Scientist: The target is killer suppression protein HigA from Chryseobacterium: MIISFQNKKIREICEDDESGINYLEPEIIQSLKNRLSDFEAAKNMSEIPLGNPTEFSVDKKVYFTIELSKKYKLIFVINNLNLQTSEVLDWTKITRIKITEIHNEQNTSIFT

The starting minibinder is: MSEVERLLKTPRDRRVYEKYKKVMEKLEAGEKVDPEKVLDVVDYLSEGNEEAQRLAEELLRELQKSKIDNARVASLLRRLFRLRFGLPPQ

Predicted structure:
Amino acid sequence: MIISFQNKKIREICEDDESGINYLEPEIIQSLKNRLSDFEAAKNMSEIPLGNPTEFSVDKKVYFTIELSKKYKLIFVINNLNLQTSEVLDWTKITRIKITEIHNEQNTSIFT
Amino acid sequence: MSEVERLLKTPRDRRVYEKYKKVMEKLEAGEKVDPEKVLDVVDYLSEGNEEAQRLAEELLRELQKSKIDNARVASLLRRLFRLRFGLPPQ
């Protein structure tokens, strides 16, 4: 799949070996790298093997979570240009995602 | 353009600039462009800047049209590129 990032901070944590240590424990950084590798290898969202990927809606906008650990979740959105987000979402049609946040157990951004 | 190259500080900046140039060349020639390749450039250029994000949203609306206006897309993409690297708008 094609991965993009909401901002420089999240991109640097995801792509730069040293940026994440200021925000996350090494075990979580490794889990994040593993999830990113799974996204890169997958053809679409239905092929994600781990982390219990889950969709949810806020104000009619669809979001995804995937577990990094019991404490942290990666938050991302669909980034396909012309994908209809009707009541029945077909994960095989999701081929582009944008990573937006990492949340702790309290569903709060780690960047606060 | 050579002055732009001096502003490209990272390998990723240089890779995106090469993608930007290829997309712009096709747009300005009136050629059909892959909207997803334009989106790749837009996504990078709009990271973390509110004004850039507004330009990116306008670009997304243009890319979603059944008939893409190459001149409009090229204009918006140039403005976004210049904003990203601190160049004055054209």

All structures and binding outcomes here come from computational prediction rather than measurement.

The first design is Glu36Lys+Leu60Val. Binder Glu36, on helix 3, forms a salt bridge with target Arg96, while Leu60, on helix 4, grazes target Leu81. Stronger binder, weaker binder, or no change?

Colleague: Weaker, the prediction says, so the start remains the current lead. Lys36 only brushes target Leu81 and Arg96, and Val60 stays marginal, though binder Gln53 gains a hydrogen bond to the target's Gln6 backbone. A positive charge near Arg96 may be unfavorable, but either substitution could be responsible.

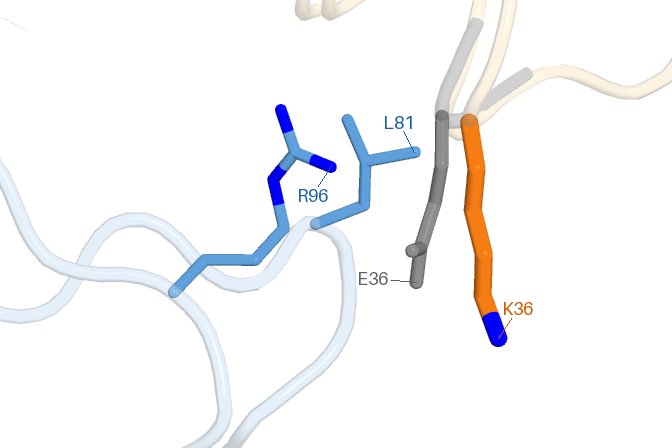
Glu36Lys near target Leu81 and Arg96, with the old side chain gray, the new one orange and target residues blue. The close-ups each come from a single predicted structure, whose polar contacts are dashed; the description keeps to bonds found in a majority of the models.

Scientist: Gln64, on binder helix 4, hydrogen-bonds to the target's Leu81 backbone. Should I prioritize Gln64Glu?

Colleague: Yes, predicted binding rises, and this becomes the current lead. Glu64 rests against target Leu81 and Asn82 and hydrogen-bonds to the Asn82 backbone. Engaging more of that loop may explain the gain.

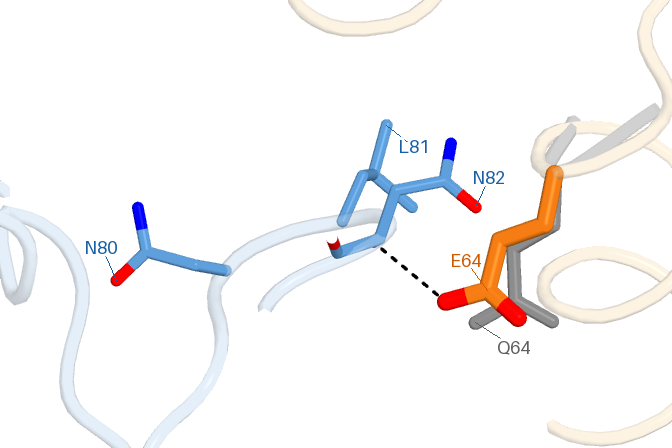
Gln64Glu with target Asn80, Leu81 and Asn82.

Scientist: Glu47, on binder helix 3, lies against target Asn7 and Arg11, forming a salt bridge with the latter. Is Glu47Trp tolerated without loss of affinity?

Colleague: No, modelled affinity drops sharply. Trp47 contacts target Asn7, Lys8 and Arg11, and binder Asp43 gains a hydrogen bond to target Ser4, but the salt bridge is gone. Bulk apparently cannot replace negative charge beside this basic patch.

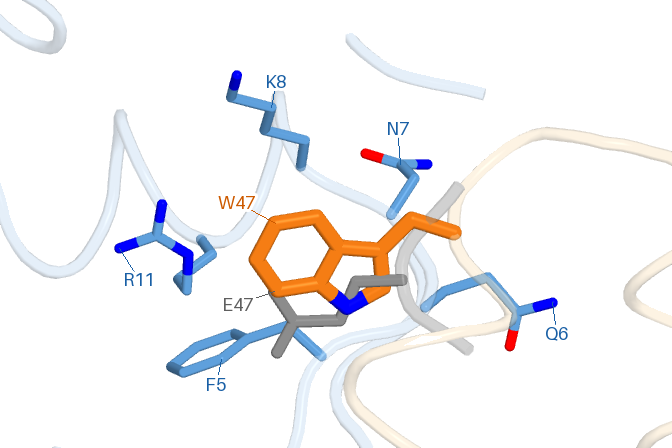
Glu47Trp with target Asn7, Lys8 and Arg11.

Scientist: Binder Asp40, on helix 3, pairs with target Arg96, as Glu47 does with target Arg11. Rate Asp40Glu+Glu47Thr as positive, negative or null for affinity.

Colleague: Strongly negative, by prediction. The binder cannot be placed reliably, leaving no contacts to interpret. Lengthening one acid or removing the other could each disrupt a charge pair.

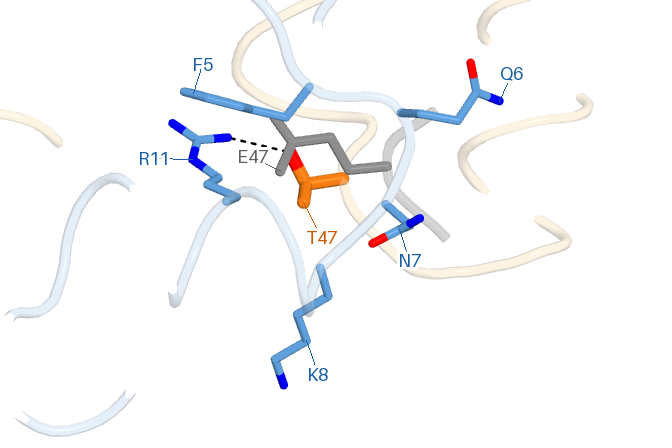
Glu47Thr with target Asn7, Lys8 and Arg11.

Scientist: Arg12, on binder helix 2, forms a salt bridge with target Glu15 but sits near the like-charged target Arg11. Binder Glu36 holds target Arg96 through a salt bridge and a backbone hydrogen bond. Is Arg12Ala+Glu36Ile stronger, weaker or unchanged?

Colleague: Weaker, as computed. Ala12 makes no lasting contact, and Ile36 leans on target Leu81. Losing the polar contacts may outweigh any relief from repulsion, though the two effects cannot be separated.

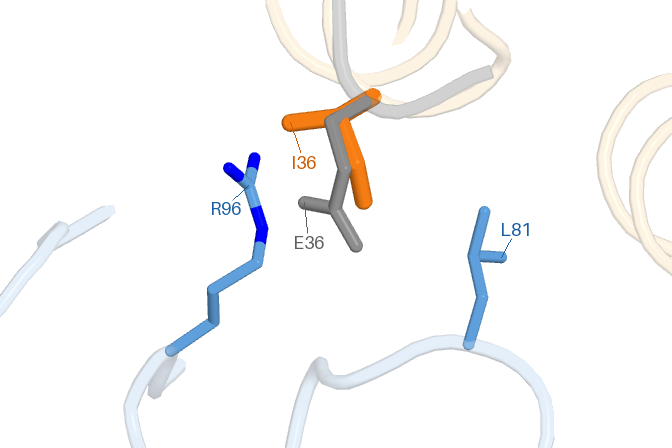
Glu36Ile with target Leu81 and Arg96.

Scientist: Glu36Asn alone changes that same partner of target Arg96. Does it deserve priority?

Colleague: Not particularly; expected binding is about the same, and the current lead stays. Asn36 only skims target Leu81 and Arg96, while binder Glu64 gains a backbone hydrogen bond to target Asn82. The salt bridge from position 36 therefore looks dispensable.

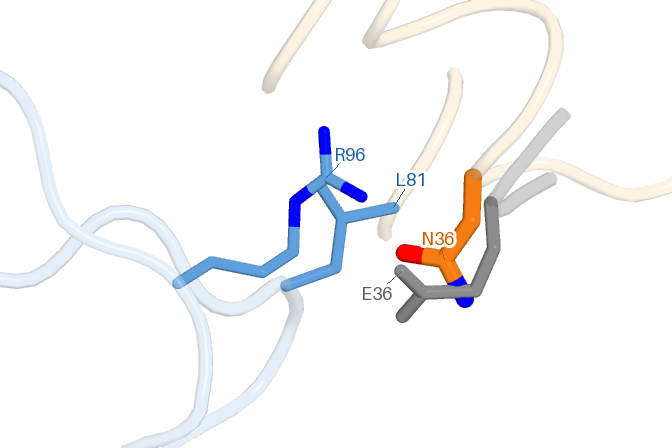
Glu36Asn with target Leu81 and Arg96.

Scientist: Binder Pro35, on helix 3, hardly reaches target Leu81, and Arg84, on helix 5, sits near the positive target Lys8. Is Pro35Asp+Arg84Met tolerated?

Colleague: No, predicted affinity falls. Asp35 presses against target Leu81, and Met84 has no stable contact. Putting a charge against leucine, or losing proline's rigidity, may cost more than removing the repulsion saves.

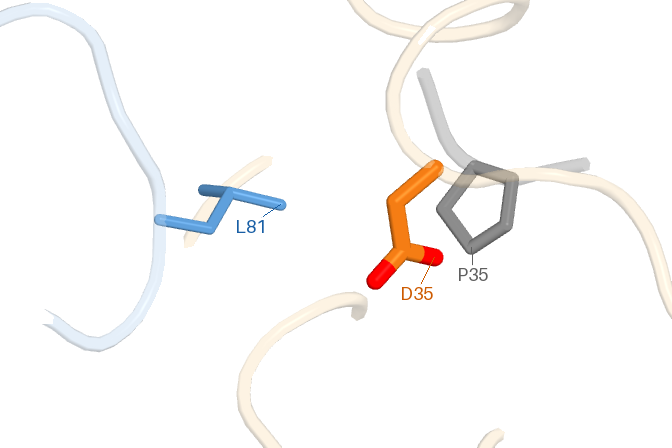
Pro35Asp with target Leu81.

Scientist: How would you rate Asp40Glu+Glu64Leu? Binder Asp40 pairs with target Arg96, and Glu64 holds the target's loop at Leu81 and Asn82.

Colleague: Very negative for computed affinity, with no dependable bound arrangement. Both designs containing Asp40Glu behave this way, which casts suspicion on the longer acid, but neither isolates it.

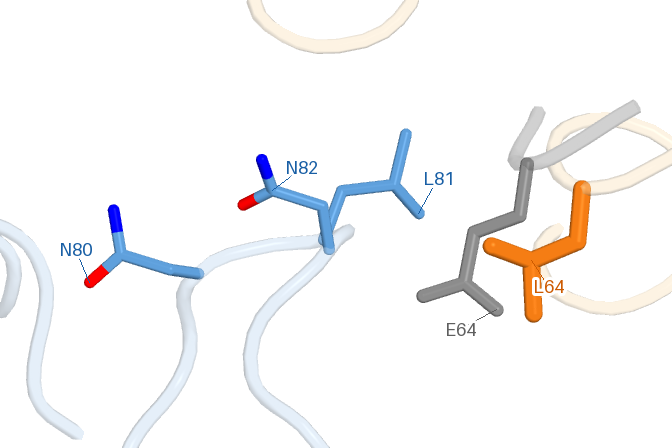
Glu64Leu with target Asn80, Leu81 and Asn82.

Scientist: Next is Pro35Tyr+Leu39Asp. On binder helix 3, Pro35 grazes target Leu81, while Leu39 nestles against target Leu81 and Arg96. Stronger, weaker or no change?

Colleague: Much weaker in the prediction, and the binder's placement becomes uncertain. Aspartate plausibly spoils a hydrophobic contact, although the bulky tyrosine could also interfere.

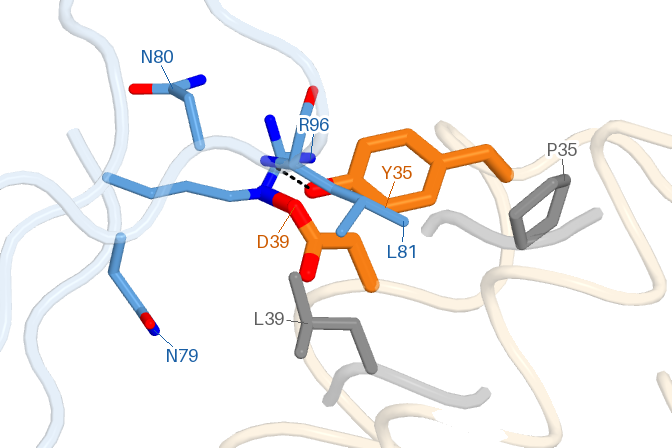
Pro35Tyr+Leu39Asp with target Asn79, Asn80, Leu81 and Arg96.

Scientist: Ser46, on binder helix 3, makes only faint contact with target Gln6 and Lys98. Should I prioritize Ser46Leu?

Colleague: No, modelled binding falls steeply. Leu46 merely brushes target Gln6, so the contacts explain little. Perhaps a greasy side chain suits these polar surroundings poorly.

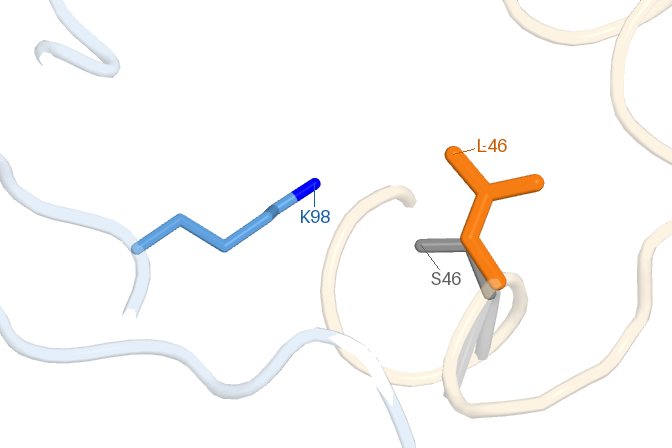
Ser46Leu with target Lys98.

Scientist: Glu36Asp+Ser46Gln replaces that serine and shortens an acid paired with target Arg96. Is affinity preserved?

Colleague: Yes, and it is predicted to improve greatly, so both substitutions join Gln64Glu in the current lead. Asp36 keeps the salt bridge, and Gln46 hydrogen-bonds to the target's Phe5 backbone. Glutamine offers reach that serine lacks and an amide that leucine lacks, a plausible advantage, though Asp36 may contribute too.

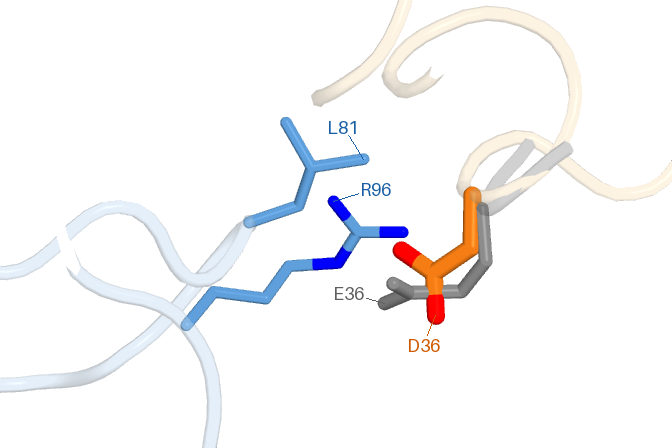
Glu36Asp with target Leu81 and Arg96.

Scientist: Binder Glu25, on helix 2, has no persistent target contact, while Glu64 touches target Leu81 and Asn82 and bonds to the latter's backbone. Is Glu25Ala+Glu64Gln positive, negative or null?

Colleague: Null for predicted affinity, most likely, so the current lead stands. Gln64 contacts target Leu81 and bonds to its backbone again. Either polar residue seems workable here, unless Glu25Ala masks a difference.

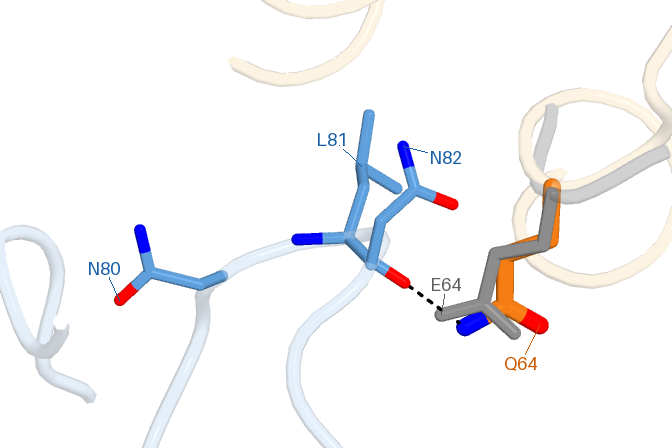
Glu64Gln with target Asn80, Leu81 and Asn82.

Scientist: Binder Glu47 touches target Asn7 and pairs with target Arg11, and Leu60 skims target Leu81. Does Glu47Tyr+Leu60Val bind more strongly, more weakly or the same?

Colleague: Far more weakly, as modelled. Tyr47 spreads across target Phe5, Gln6, Asn7, Lys8 and Arg11, but the salt bridge disappears, as do the hydrogen bonds from binder Gln46 and Gln53 to the target backbone. As with tryptophan, broader contact seems a poor trade for charge pairing, though Val60, still peripheral, may share the blame.

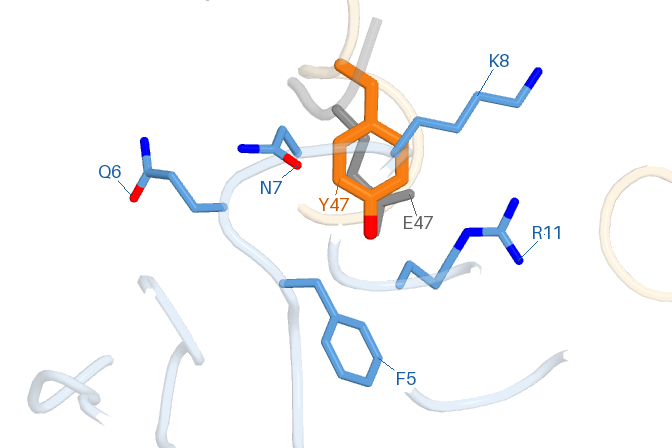
Glu47Tyr with target Phe5, Gln6, Asn7, Lys8 and Arg11.

Scientist: Glu64Phe puts a ring where the binder contacts target Leu81 and hydrogen-bonds to target Asn82. Is it worth prioritizing?

Colleague: No, expected binding is much lower. Phe64 still lies against both residues but loses the hydrogen bond, and binder Gln53 loses its bond to target Gln6. This loop appears to need a polar partner for its backbone.

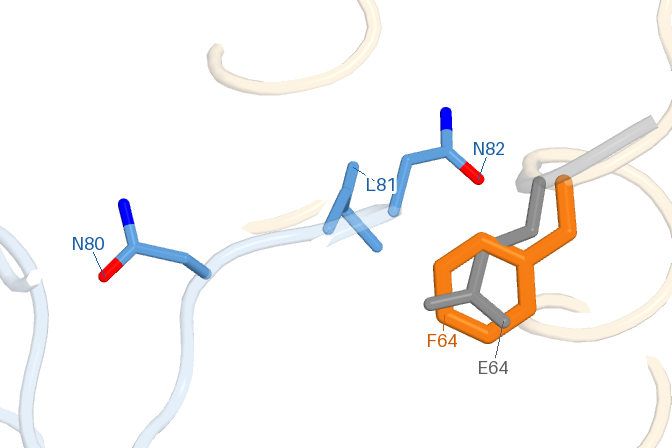
Glu64Phe with target Asn80, Leu81 and Asn82.

Scientist: Asp43, on binder helix 3, touches target Ser4, hydrogen-bonds to target Asn79 and forms salt bridges with target Arg96 and Lys98. Binder Glu64 holds the target loop as before. Is Asp43His+Glu64Thr tolerated?

Colleague: No, the computed loss of affinity is large, and no trustworthy complex emerges. Mostly neutral histidine probably cannot bridge two positive residues, and threonine may be too short for the loop, but their shares are unknown.

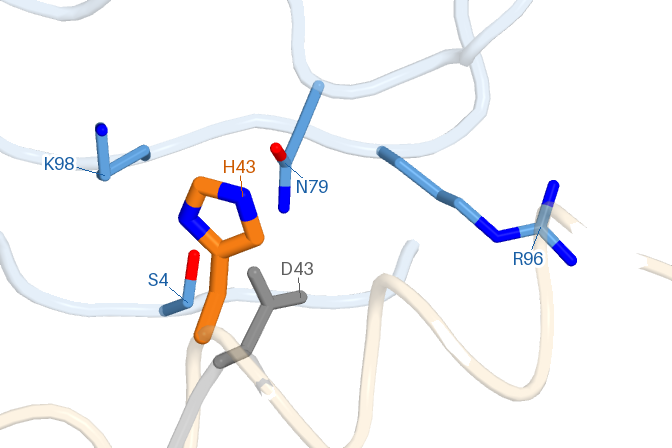
Asp43His with target Ser4, Asn79, Arg96 and Lys98.

Scientist: Binder Val23, on helix 2, makes no consistent target contact, and Leu60 just reaches target Leu81. How does Val23Ala+Leu60Ile rate?

Colleague: Positive for predicted affinity, making it the current lead. Ala23 remains uninvolved, and Ile60 still only grazes target Leu81. The contacts do not explain the gain; a subtle change in the binder's own packing is possible.

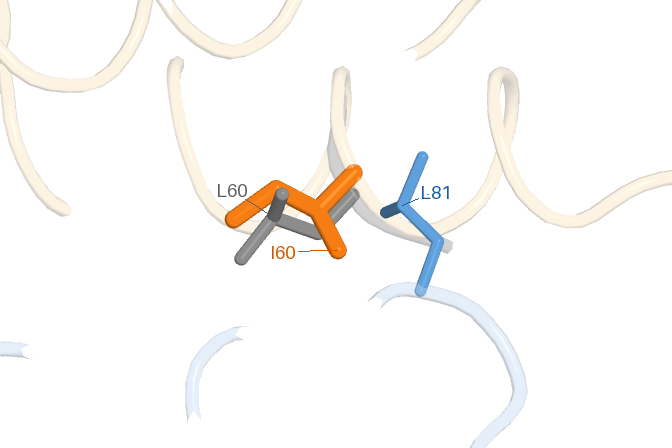
Leu60Ile with target Leu81.

Scientist: Which design is best overall?

Colleague: The one carrying Val23Ala+Glu36Asp+Ser46Gln+Leu60Ile+Gln64Glu, which has a confidently modelled interface and is predicted to bind far better than the start. Its sequence is: MSEVERLLKTPRDRRVYEKYKKAMEKLEAGEKVDPDKVLDVVDYLQEGNEEAQRLAEELIRELEKSKIDNARVASLLRRLFRLRFGLPPQ

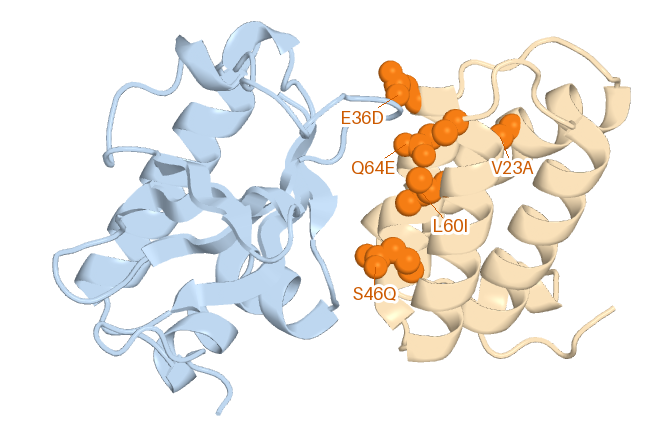
The final complex, with the target pale blue, the binder pale orange and side chains that differ from the start as orange spheres.

Scientist: What does this target want from a binder?

Colleague: The predictions favor acids along binder helix 3 facing the target's basic residues: Asp40 toward Arg96, Asp43 toward Arg96 and Lys98, and Glu47 toward Arg11. Beside them, hydrophobic Leu39 covers target Leu81. Of these binder positions, only 47 is tested alone, so the case for the others rests on contacts and paired substitutions. Position 36 is more forgiving, accepting an acid or asparagine.

They also favor polar side chains long enough to reach the target backbone: Gln46 to target Phe5 and Gln6, Gln53 to target Gln6, and glutamate, or perhaps glutamine, at 64 to the target's Leu81 and Asn82 loop.

They argue against aromatics at binder positions 47 and 64, leucine at 46 and, less certainly, charging Leu39, lengthening Asp40 or replacing Asp43. On this surface, added nonpolar bulk is not predicted to make up for a lost key salt bridge or hydrogen bond.